Mutations in an antibody Fv directed at toxin ParE1/3/4

The surface of toxin ParE1/3/4 from Bacillota covered by this antibody Fv spanned helices, strands and their connecting loops, and mixed tyrosines and aliphatic side chains with charged ones. All structures and binding effects described here were computed, and none were measured.

Target sequence: MSGHKVVYSEQAEKDLREIYEYIALTLLEPDIAKGQARRIMDAVVKLHHMPLRHQLYEKEPWRSKGLRVLPVDNYLVFYLPVEKQKTVAVVRIMYGGRNVEEQLLRTDTDK

Starting Fv: VH: QVQLKESGPGLVAPSQSLSITCTVSGFSLTSNGINWVRQPPEKGLEWLGMIFTDGSALYNSALKSRLSITKDNSKSQVFLKMNSLQTDDTARYYCAMFDFYIDSDYWGQGTLVTVSA VL: NIMMTQSPSSLAVSAGEKVTMSCKSSQSLFFPQAGDDILAWYQQKPGQSPKLLIYWASSRKSGVPDRFTGSGSGTDFTLTINSVQTEDLAVYYCHQYSLRRTFGGGTKLEIK

Co-folded model of the target and the binder:
């Protein structure tokens, strides 16, 4: 229906870069790193369409703030739909794990 | 509820090709990738490869030349093909989905494939 | 490829004893983006599919008894069973899941 503008926060851009660098430089798989980054970015672009279709993050305060979770392989894309501005703000991109909540608490959602 | 089920040929002659189908339910193949793992009798687990949500695949380096993993999202099916079978390819073949977000893993029952003359 | 080495290959203990088994990786499994070591332990009882026990090196899956403890970091990991029970008869596999997944060769636990 509506075309939302999708933007990455500075932290989300850094997150994506660090994911690429881990696979490319630590695991020494640069072609696979490109594929992973492409899959994440392609999934994020699709959030311009129906961005409320993915689940809310279950824990507070993020659930009440409307934070949503888009899984891509082993990674979780955390984003906020801002309907009044027709914008999707990608807040974090993290490897799914037990430390997700802790990393979210340190995240500045003001951009 | 997530379920996976493998369907394969049972018995295959050496030098032939193996084809196994993994049928999934309770999740979408566009949201989660699928892994293939085999276990020869009385031996350990060996990861064969996986298919990502976009249809690209990643293979065990030692087996890459003989493996092909593909899928049909509309049928909720993932396909494993392995060429040039030998007797040491005899194993139970599993498909599996790993979901770290909900601390869960899902395995099929596995299908036994025997390679013998 | 990240190689996973388990030791010992087998052991036998009496019920109630403490068991420790080792898993070593050929490179660090710590992933800074995850903030964790991407290492799991699986239990496979005779005739069954593998079952997840531990993930993130030390996190117990729901329903796993607290006698199972995962520890270690980097390249050296340990699964400990405090006070082994007869139902713990199984092969235990460590498993790294960074990218190309690999399993250790397994440690077979027998109860006697």
């Amino acid at each position: 229906m509506s075309g939302h503008k999708v933007v990455y926060s500075e932290q989300a851009e850094k997150d994506l870069r660090e994911i690429y660098e881990y696979i490319a430089l630590t695991l020494l798989e640069p072609d696979i790193a490109k594929g992973q980054a492409r899959r994440i970015m392609d999934a994020v672009v699709k959030l311009h369409h129906m961005p409320l279709r993915h689940q809310l993050y279950e824990k507070e305060p993020w659930r009440s703030k409307g934070l949503r979770v888009l899984p891509v392989d082993n990674y979780l894309v955390f984003y906020l739909p801002v309907e009044k501005q027709k914008t999707v703000a990608v807040v974090r991109i993290m490897y799914g794990g037990r430390n997700v909540e802790e990393q979210l608490l340190r995240t500045d959602t003001d951009k | 509820q997530v379920q996976l089920k493998e369907s394969g040929p049972g018995l295959v002659a050496p030098s032939q090709s193996l084809s196994i189908t993994c049928t999934v339910s309770g999740f979408s193949l566009t949201s989660n990738g699928i892994n293939w793992v085999r276990q020869p009798p009385e031996k350990g687990l060996e990861w064969l490869g996986m298919i990502f949500t976009d249809g690209s695949a990643l293979y065990n380096s030692a087996l890459k030349s003989r493996l092909s993993i593909t899928k049909d999202n509309s049928k909720s099916q993932v396909f494993l093909k392995m060429n040039s079978l030998q007797t040491d390819d005899t194993a139970r073949y599993y498909c599996a989905m790993f979901d770290f977000y909900i601390d869960s893993d899902y395995w099929g029952q596995g299908t036994l494939v025997t390679v013998s003359a | 490829n990240i190689m996973m080495t388990q030791s010992p290959s087998s052991l036998a203990v009496s019920a109630g004893e403490k068991v420790t088994m080792s898993c070593k990786s050929s490179q660090s499994l710590f992933f800074p983006q995850a903030g964790d070591d991407i290492l799991a332990w699986y239990q496979q009882k005779p005739g069954q599919s593998p079952k997840l026990l531990i993930y993130w090196a030390s996190s117990r899956k729901s329903g796993v008894p607290d006698r199972f403890t995962g520890s270690g970091s980097g390249t050296d990991f340990t699964l400990t069973i405090n006070s082994v029970q007869t139902e713990d008869l199984a092969v235990y596999y460590c498993h790294q899941y960074s990218l190309r997944r690999t399993f250790g060769g397994g440690t077979k636990l027998e109860i006697k």

Numbering runs sequentially along each chain rather than by an antibody scheme. Binder residues are marked VH or VL, and each variant was compared with the parent, the best design up to that point.

The first variant changed A to L at position 34 of VL, in CDR-L1, where alanine rested against target Y95. Per the model, the mutation probably impaired recognition severely. No reliable pose emerged, so a lack of room for the larger, branched side chain was only an inference.

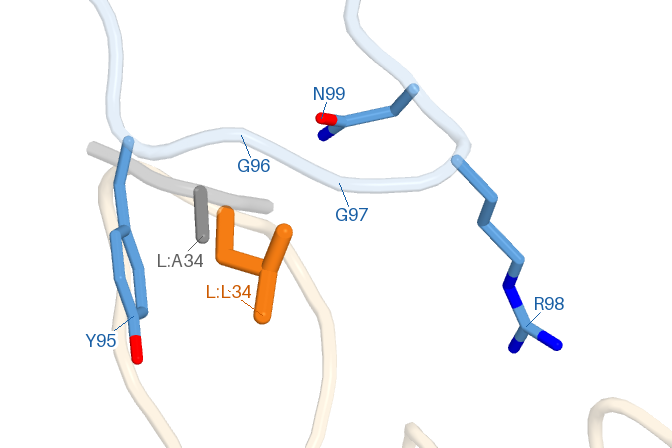
VL A to L at position 34 near target Y95, R98 and N99, with the old side chain gray, the new one orange and target residues blue. In every panel, a dashed line is a polar contact in that particular model; the text follows the consensus of the predictions, so the two can differ.

The next variant changed A to F at position 34 of VL, replacing the same methyl group beside target Y95. With phenylalanine in place, predicted binding fell. The complex could not be placed with confidence; a ring can pack well against tyrosine, but probably did not fit here.

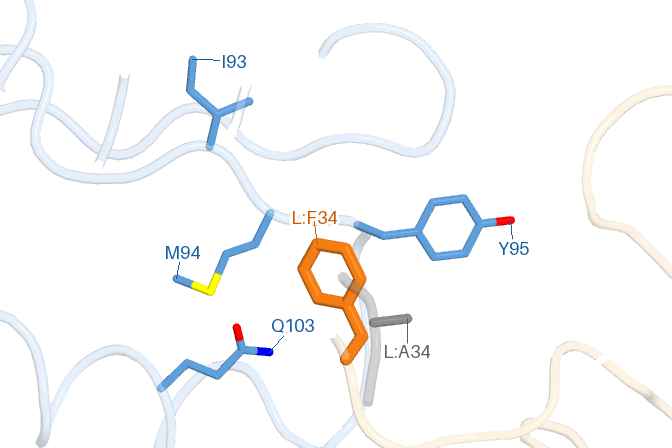
VL A to F at position 34, overlaid on the parent's pose, with target I93, M94, Y95 and Q103.

In CDR-H2, F to D at position 52 of VH replaced a ring lying against target R39 and D73. The mutation was predicted to be strongly affinity-reducing. Its pose was uncertain, but aspartate plausibly gave up packing surface and brought a like charge near target D73.

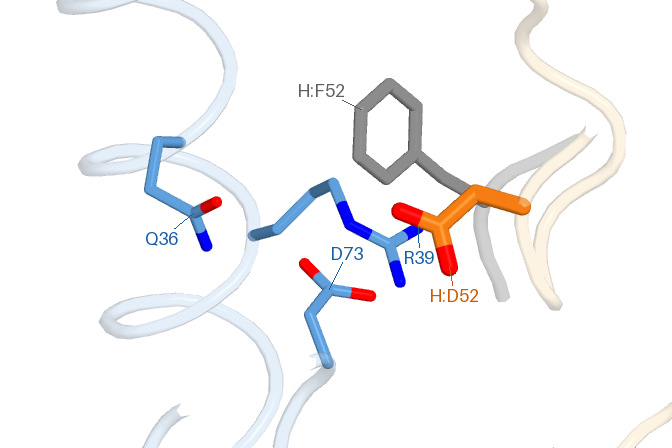
VH F to D at position 52, with target Q36, R39 and D73.

In CDR-H3, F to V at position 100 of VH altered a residue touching target N74. According to the model, recognition probably remained intact, and the parent was retained. Valine still met target N74, suggesting that this contact did not require a ring.

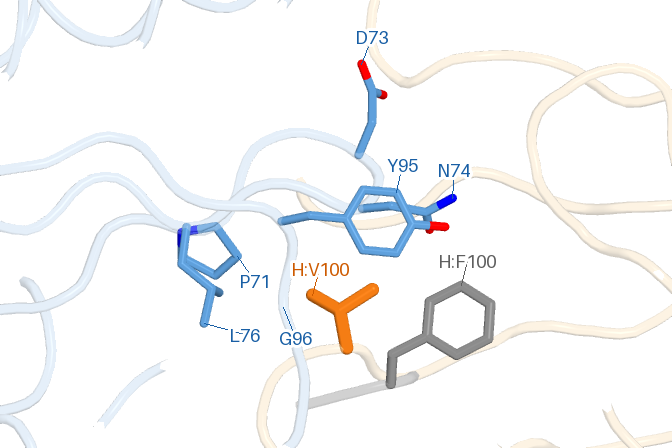
VH F to V at position 100, with target D73, N74 and L76.

Another variant changed F to M at position 52 of VH, again replacing the ring against target R39 and D73. With methionine present, computed binding dropped. Methionine reached target R39 but not D73, and VL I38 lost its packing against target Y95. A flexible chain apparently filled this site less well than a flat ring.

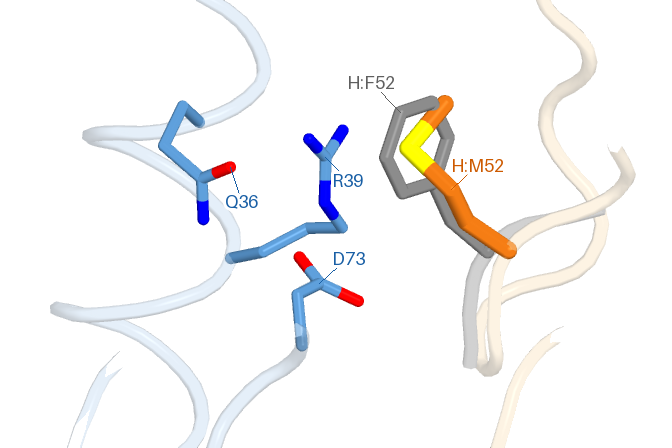
VH F to M at position 52, with target Q36, R39 and D73.

In CDR-L3, R to T at position 100 of VL replaced the salt-bridge partner of target E29. The prediction classed this mutation as affinity-reducing. No dependable pose was obtained, though the short, neutral threonine could not have kept the charge pair, a likely cause.

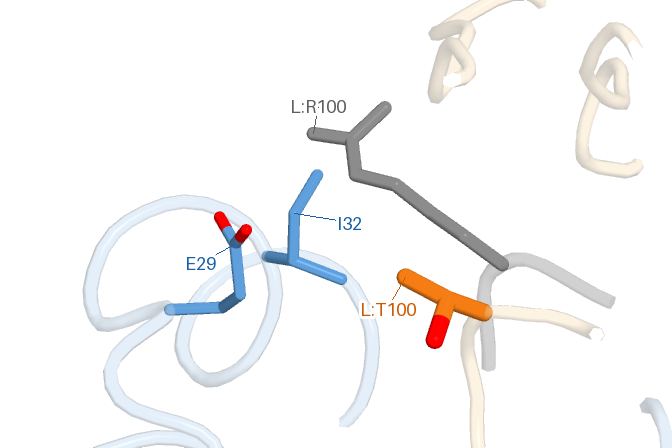
VL R to T at position 100, with target E29 and I32.

In CDR-L1, F to Y at position 31 of VL added a hydroxyl to a ring nestled among target Y22, Y75 and Y95. Per the model, this probably enhanced recognition, and the variant became the parent. Tyrosine kept all three contacts and formed a hydrogen bond to target Y75, which may have helped seat the loop in this background.

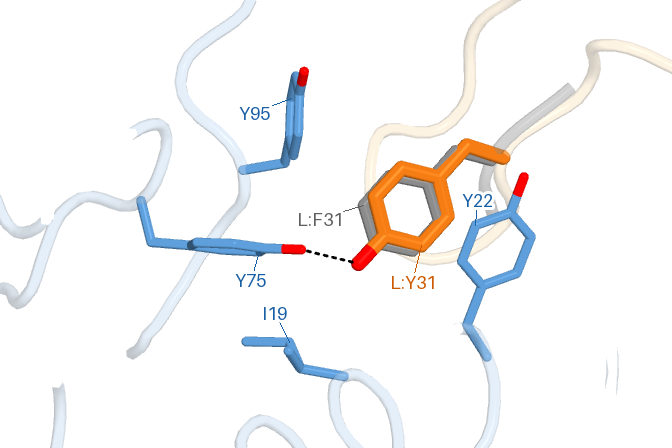
VL F to Y at position 31, with target Y22, Y75 and Y95.

In CDR-L2, S to N at position 58 of VL changed a residue hydrogen-bonded to target R98. With asparagine in place, predicted binding stayed level, and the mutation was not kept. Asparagine bonded to the same arginine, while VL S59 lost its own bond to it, apparently at little cost.

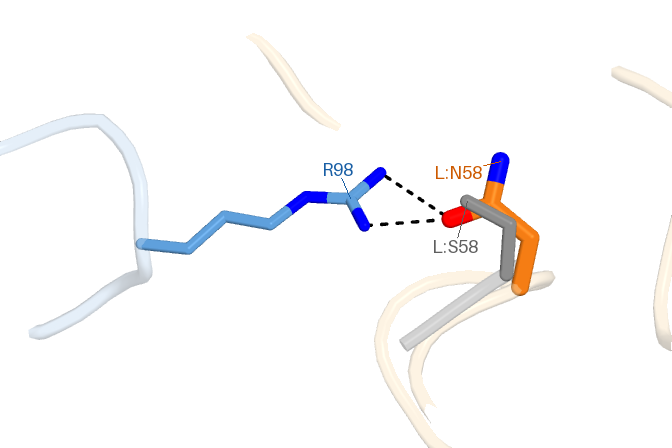
VL S to N at position 58, with target R98.

The mutation Y to N at position 101 of VH replaced a CDR-H3 ring that contacted target L76 and G96 in the parent. It was modelled as affinity-neutral, and the parent stood. Asparagine kept only the contact with target L76, and VL D36 lost a hydrogen bond to target N99, so the lost interactions seemed to matter little here.

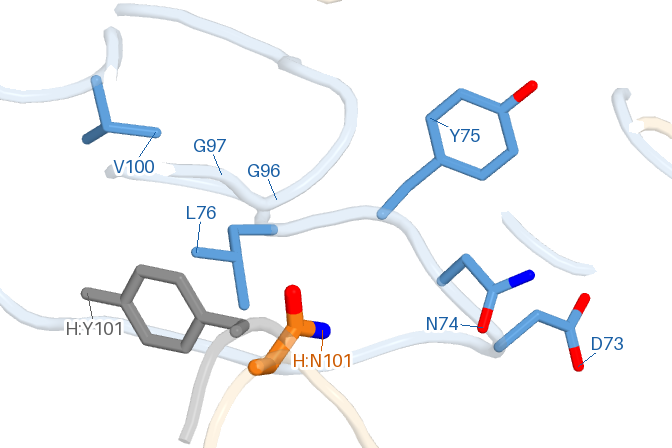
VH Y to N at position 101, with target L76, G96 and V100.

In CDR-L1, Q to N at position 33 of VL shortened an amide side chain by one carbon. Glutamine had touched target I19 and hydrogen-bonded to the backbone of target I93, while its own backbone bonded to target Q103. The model indicated that recognition probably improved greatly, and this variant became the parent. Asparagine preserved those interactions and added packing against target M94 and a hydrogen bond to the backbone of target Y95. Its shorter reach likely aligned the amide with both backbone sites on the strand.

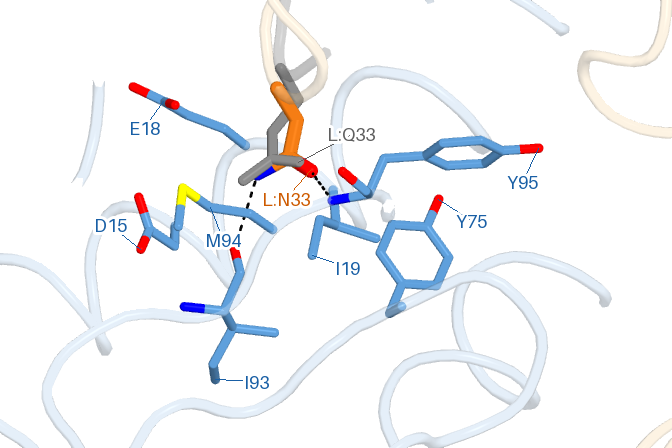
VL Q to N at position 33, with target I19, I93, M94 and Y95.

The following variant changed A to D at position 34 of VL, where alanine lay against target Y95 and bonded through its backbone to target N99. With aspartate there, predicted binding fell sharply. Aspartate only grazed target R98, Q103 and R106. New contacts appeared elsewhere, including VL N33 with target E18, but VL Y31 lost both its packing and its bond to target Y75, and VH Y101 left target G96. A larger, charged group probably forced the interface to shift.

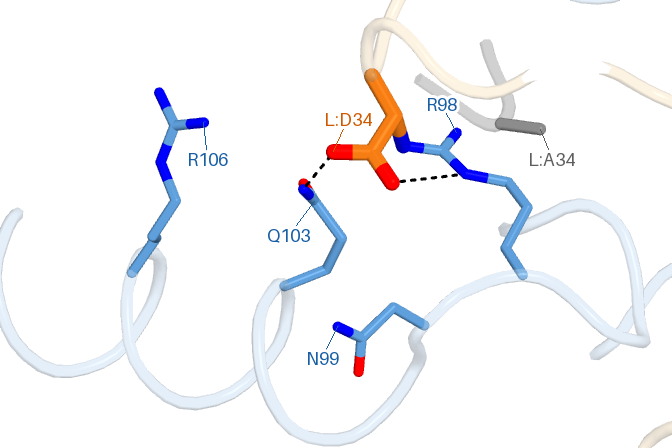
VL A to D at position 34, with the parent overlaid on the new pose, beside target R98, N99, Q103 and R106.

A to N at position 34 of VL put a neutral amide at the same site beside target Y95 and N99. This mutation was computed to be strongly affinity-reducing. Asparagine retained the backbone bond to target N99 and traded packing on target Y95 for a bond to its backbone. Again VL Y31 parted from target Y75, and VH Y101 from target G96. Since nonpolar, aromatic, acidic and amide replacements all fared worse, size was the likeliest shared problem.

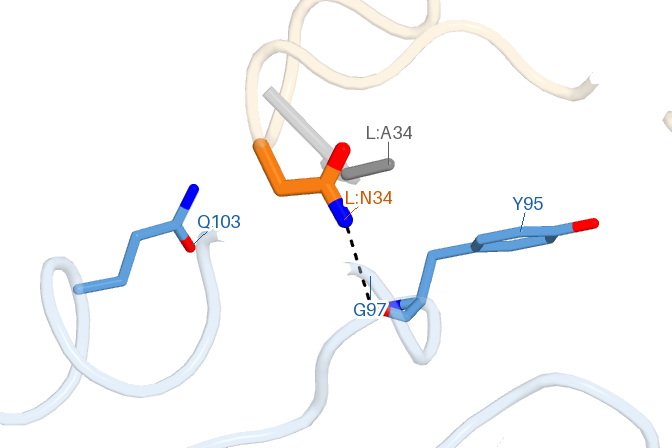
VL A to N at position 34, with target Y95, G97 and Q103.

Also in CDR-L1, I to L at position 38 of VL changed a residue that only brushed target Y22 in the parent. Per the model, it probably enhanced recognition, and it was carried forward. Leucine settled against target Y95, suggesting that moving the branch point outward gave a better fit at the same size.

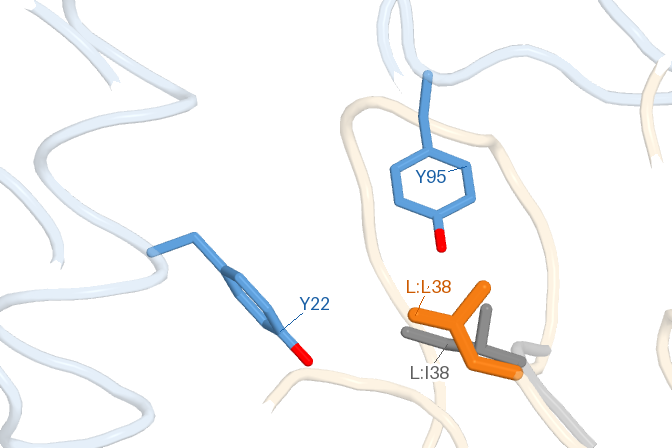
VL I to L at position 38, with target Y22 and Y95.

The reversion Y to F at position 31 of VL removed the hydroxyl bonded to target Y75 from the ring among target Y22, Y75 and Y95. With phenylalanine restored, predicted binding held level, and the parent kept tyrosine. Phenylalanine contacted all three tyrosines as well as target I19. The hydroxyl may have mattered less once VL N33 and VL L38 supported the loop.

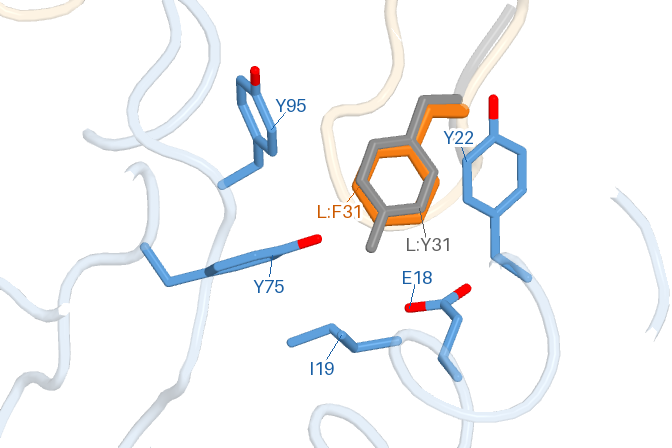
VL Y to F at position 31, with target I19, Y22, Y75 and Y95.

In CDR-L3, Y to F at position 97 of VL altered a residue in marginal contact with target Y95. The mutation was predicted to be affinity-neutral and was not adopted. Phenylalanine made similarly faint contact, so the hydroxyl probably contributed little.

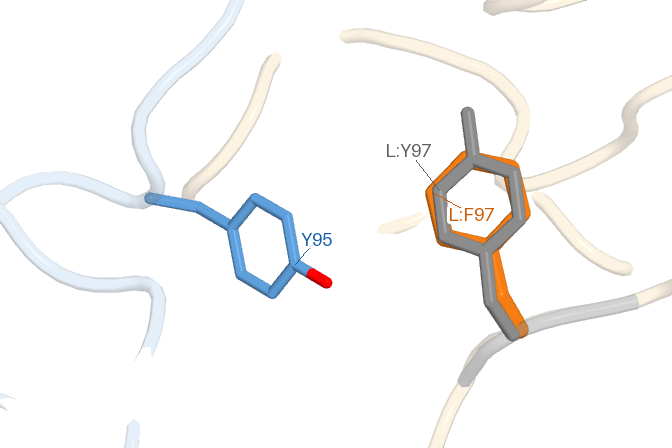
VL Y to F at position 97, with target Y95.

The best design carried three VL mutations: F to Y at position 31, Q to N at position 33 and I to L at position 38. Its predicted binding was far better than that of the starting Fv, and its interface was modelled with confidence.

Final Fv: VH: QVQLKESGPGLVAPSQSLSITCTVSGFSLTSNGINWVRQPPEKGLEWLGMIFTDGSALYNSALKSRLSITKDNSKSQVFLKMNSLQTDDTARYYCAMFDFYIDSDYWGQGTLVTVSA VL: NIMMTQSPSSLAVSAGEKVTMSCKSSQSLFYPNAGDDLLAWYQQKPGQSPKLLIYWASSRKSGVPDRFTGSGSGTDFTLTINSVQTEDLAVYYCHQYSLRRTFGGGTKLEIK

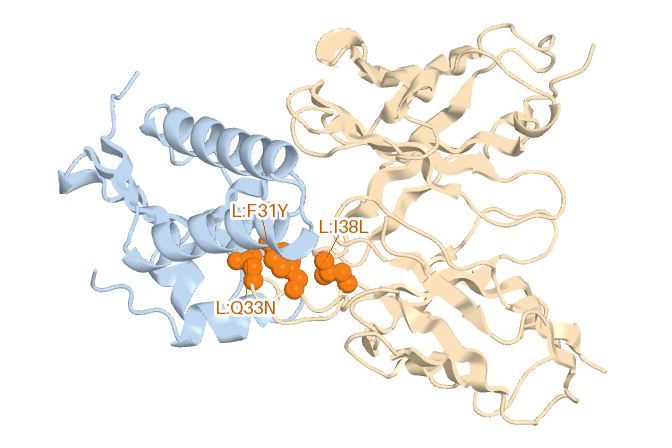
The final complex, with the target pale blue, the binder pale orange and side chains that differ from the start as orange spheres.

Overall, the predictions favored a close fit of CDR-L1 around target Y95 and its strand. In VL, this meant an aromatic ring at position 31, asparagine at 33 to bond with the target backbone, a small alanine at 34 and leucine at 38. Tyrosine at VL position 31 helped initially, but phenylalanine served about as well in the final background. Around this core, the predictions favored phenylalanine at VH position 52 against target R39 and arginine at VL position 100 opposite target E29. VL D36 and VL W56 engaged target R98, although neither was varied.

VH positions 100 and 101 and VL positions 58 and 97 tolerated the replacements tried, without predicted gain. The changes to avoid were enlarging VL A34, replacing the VH F52 ring with an acidic or flexible side chain, and removing the positive charge of VL R100.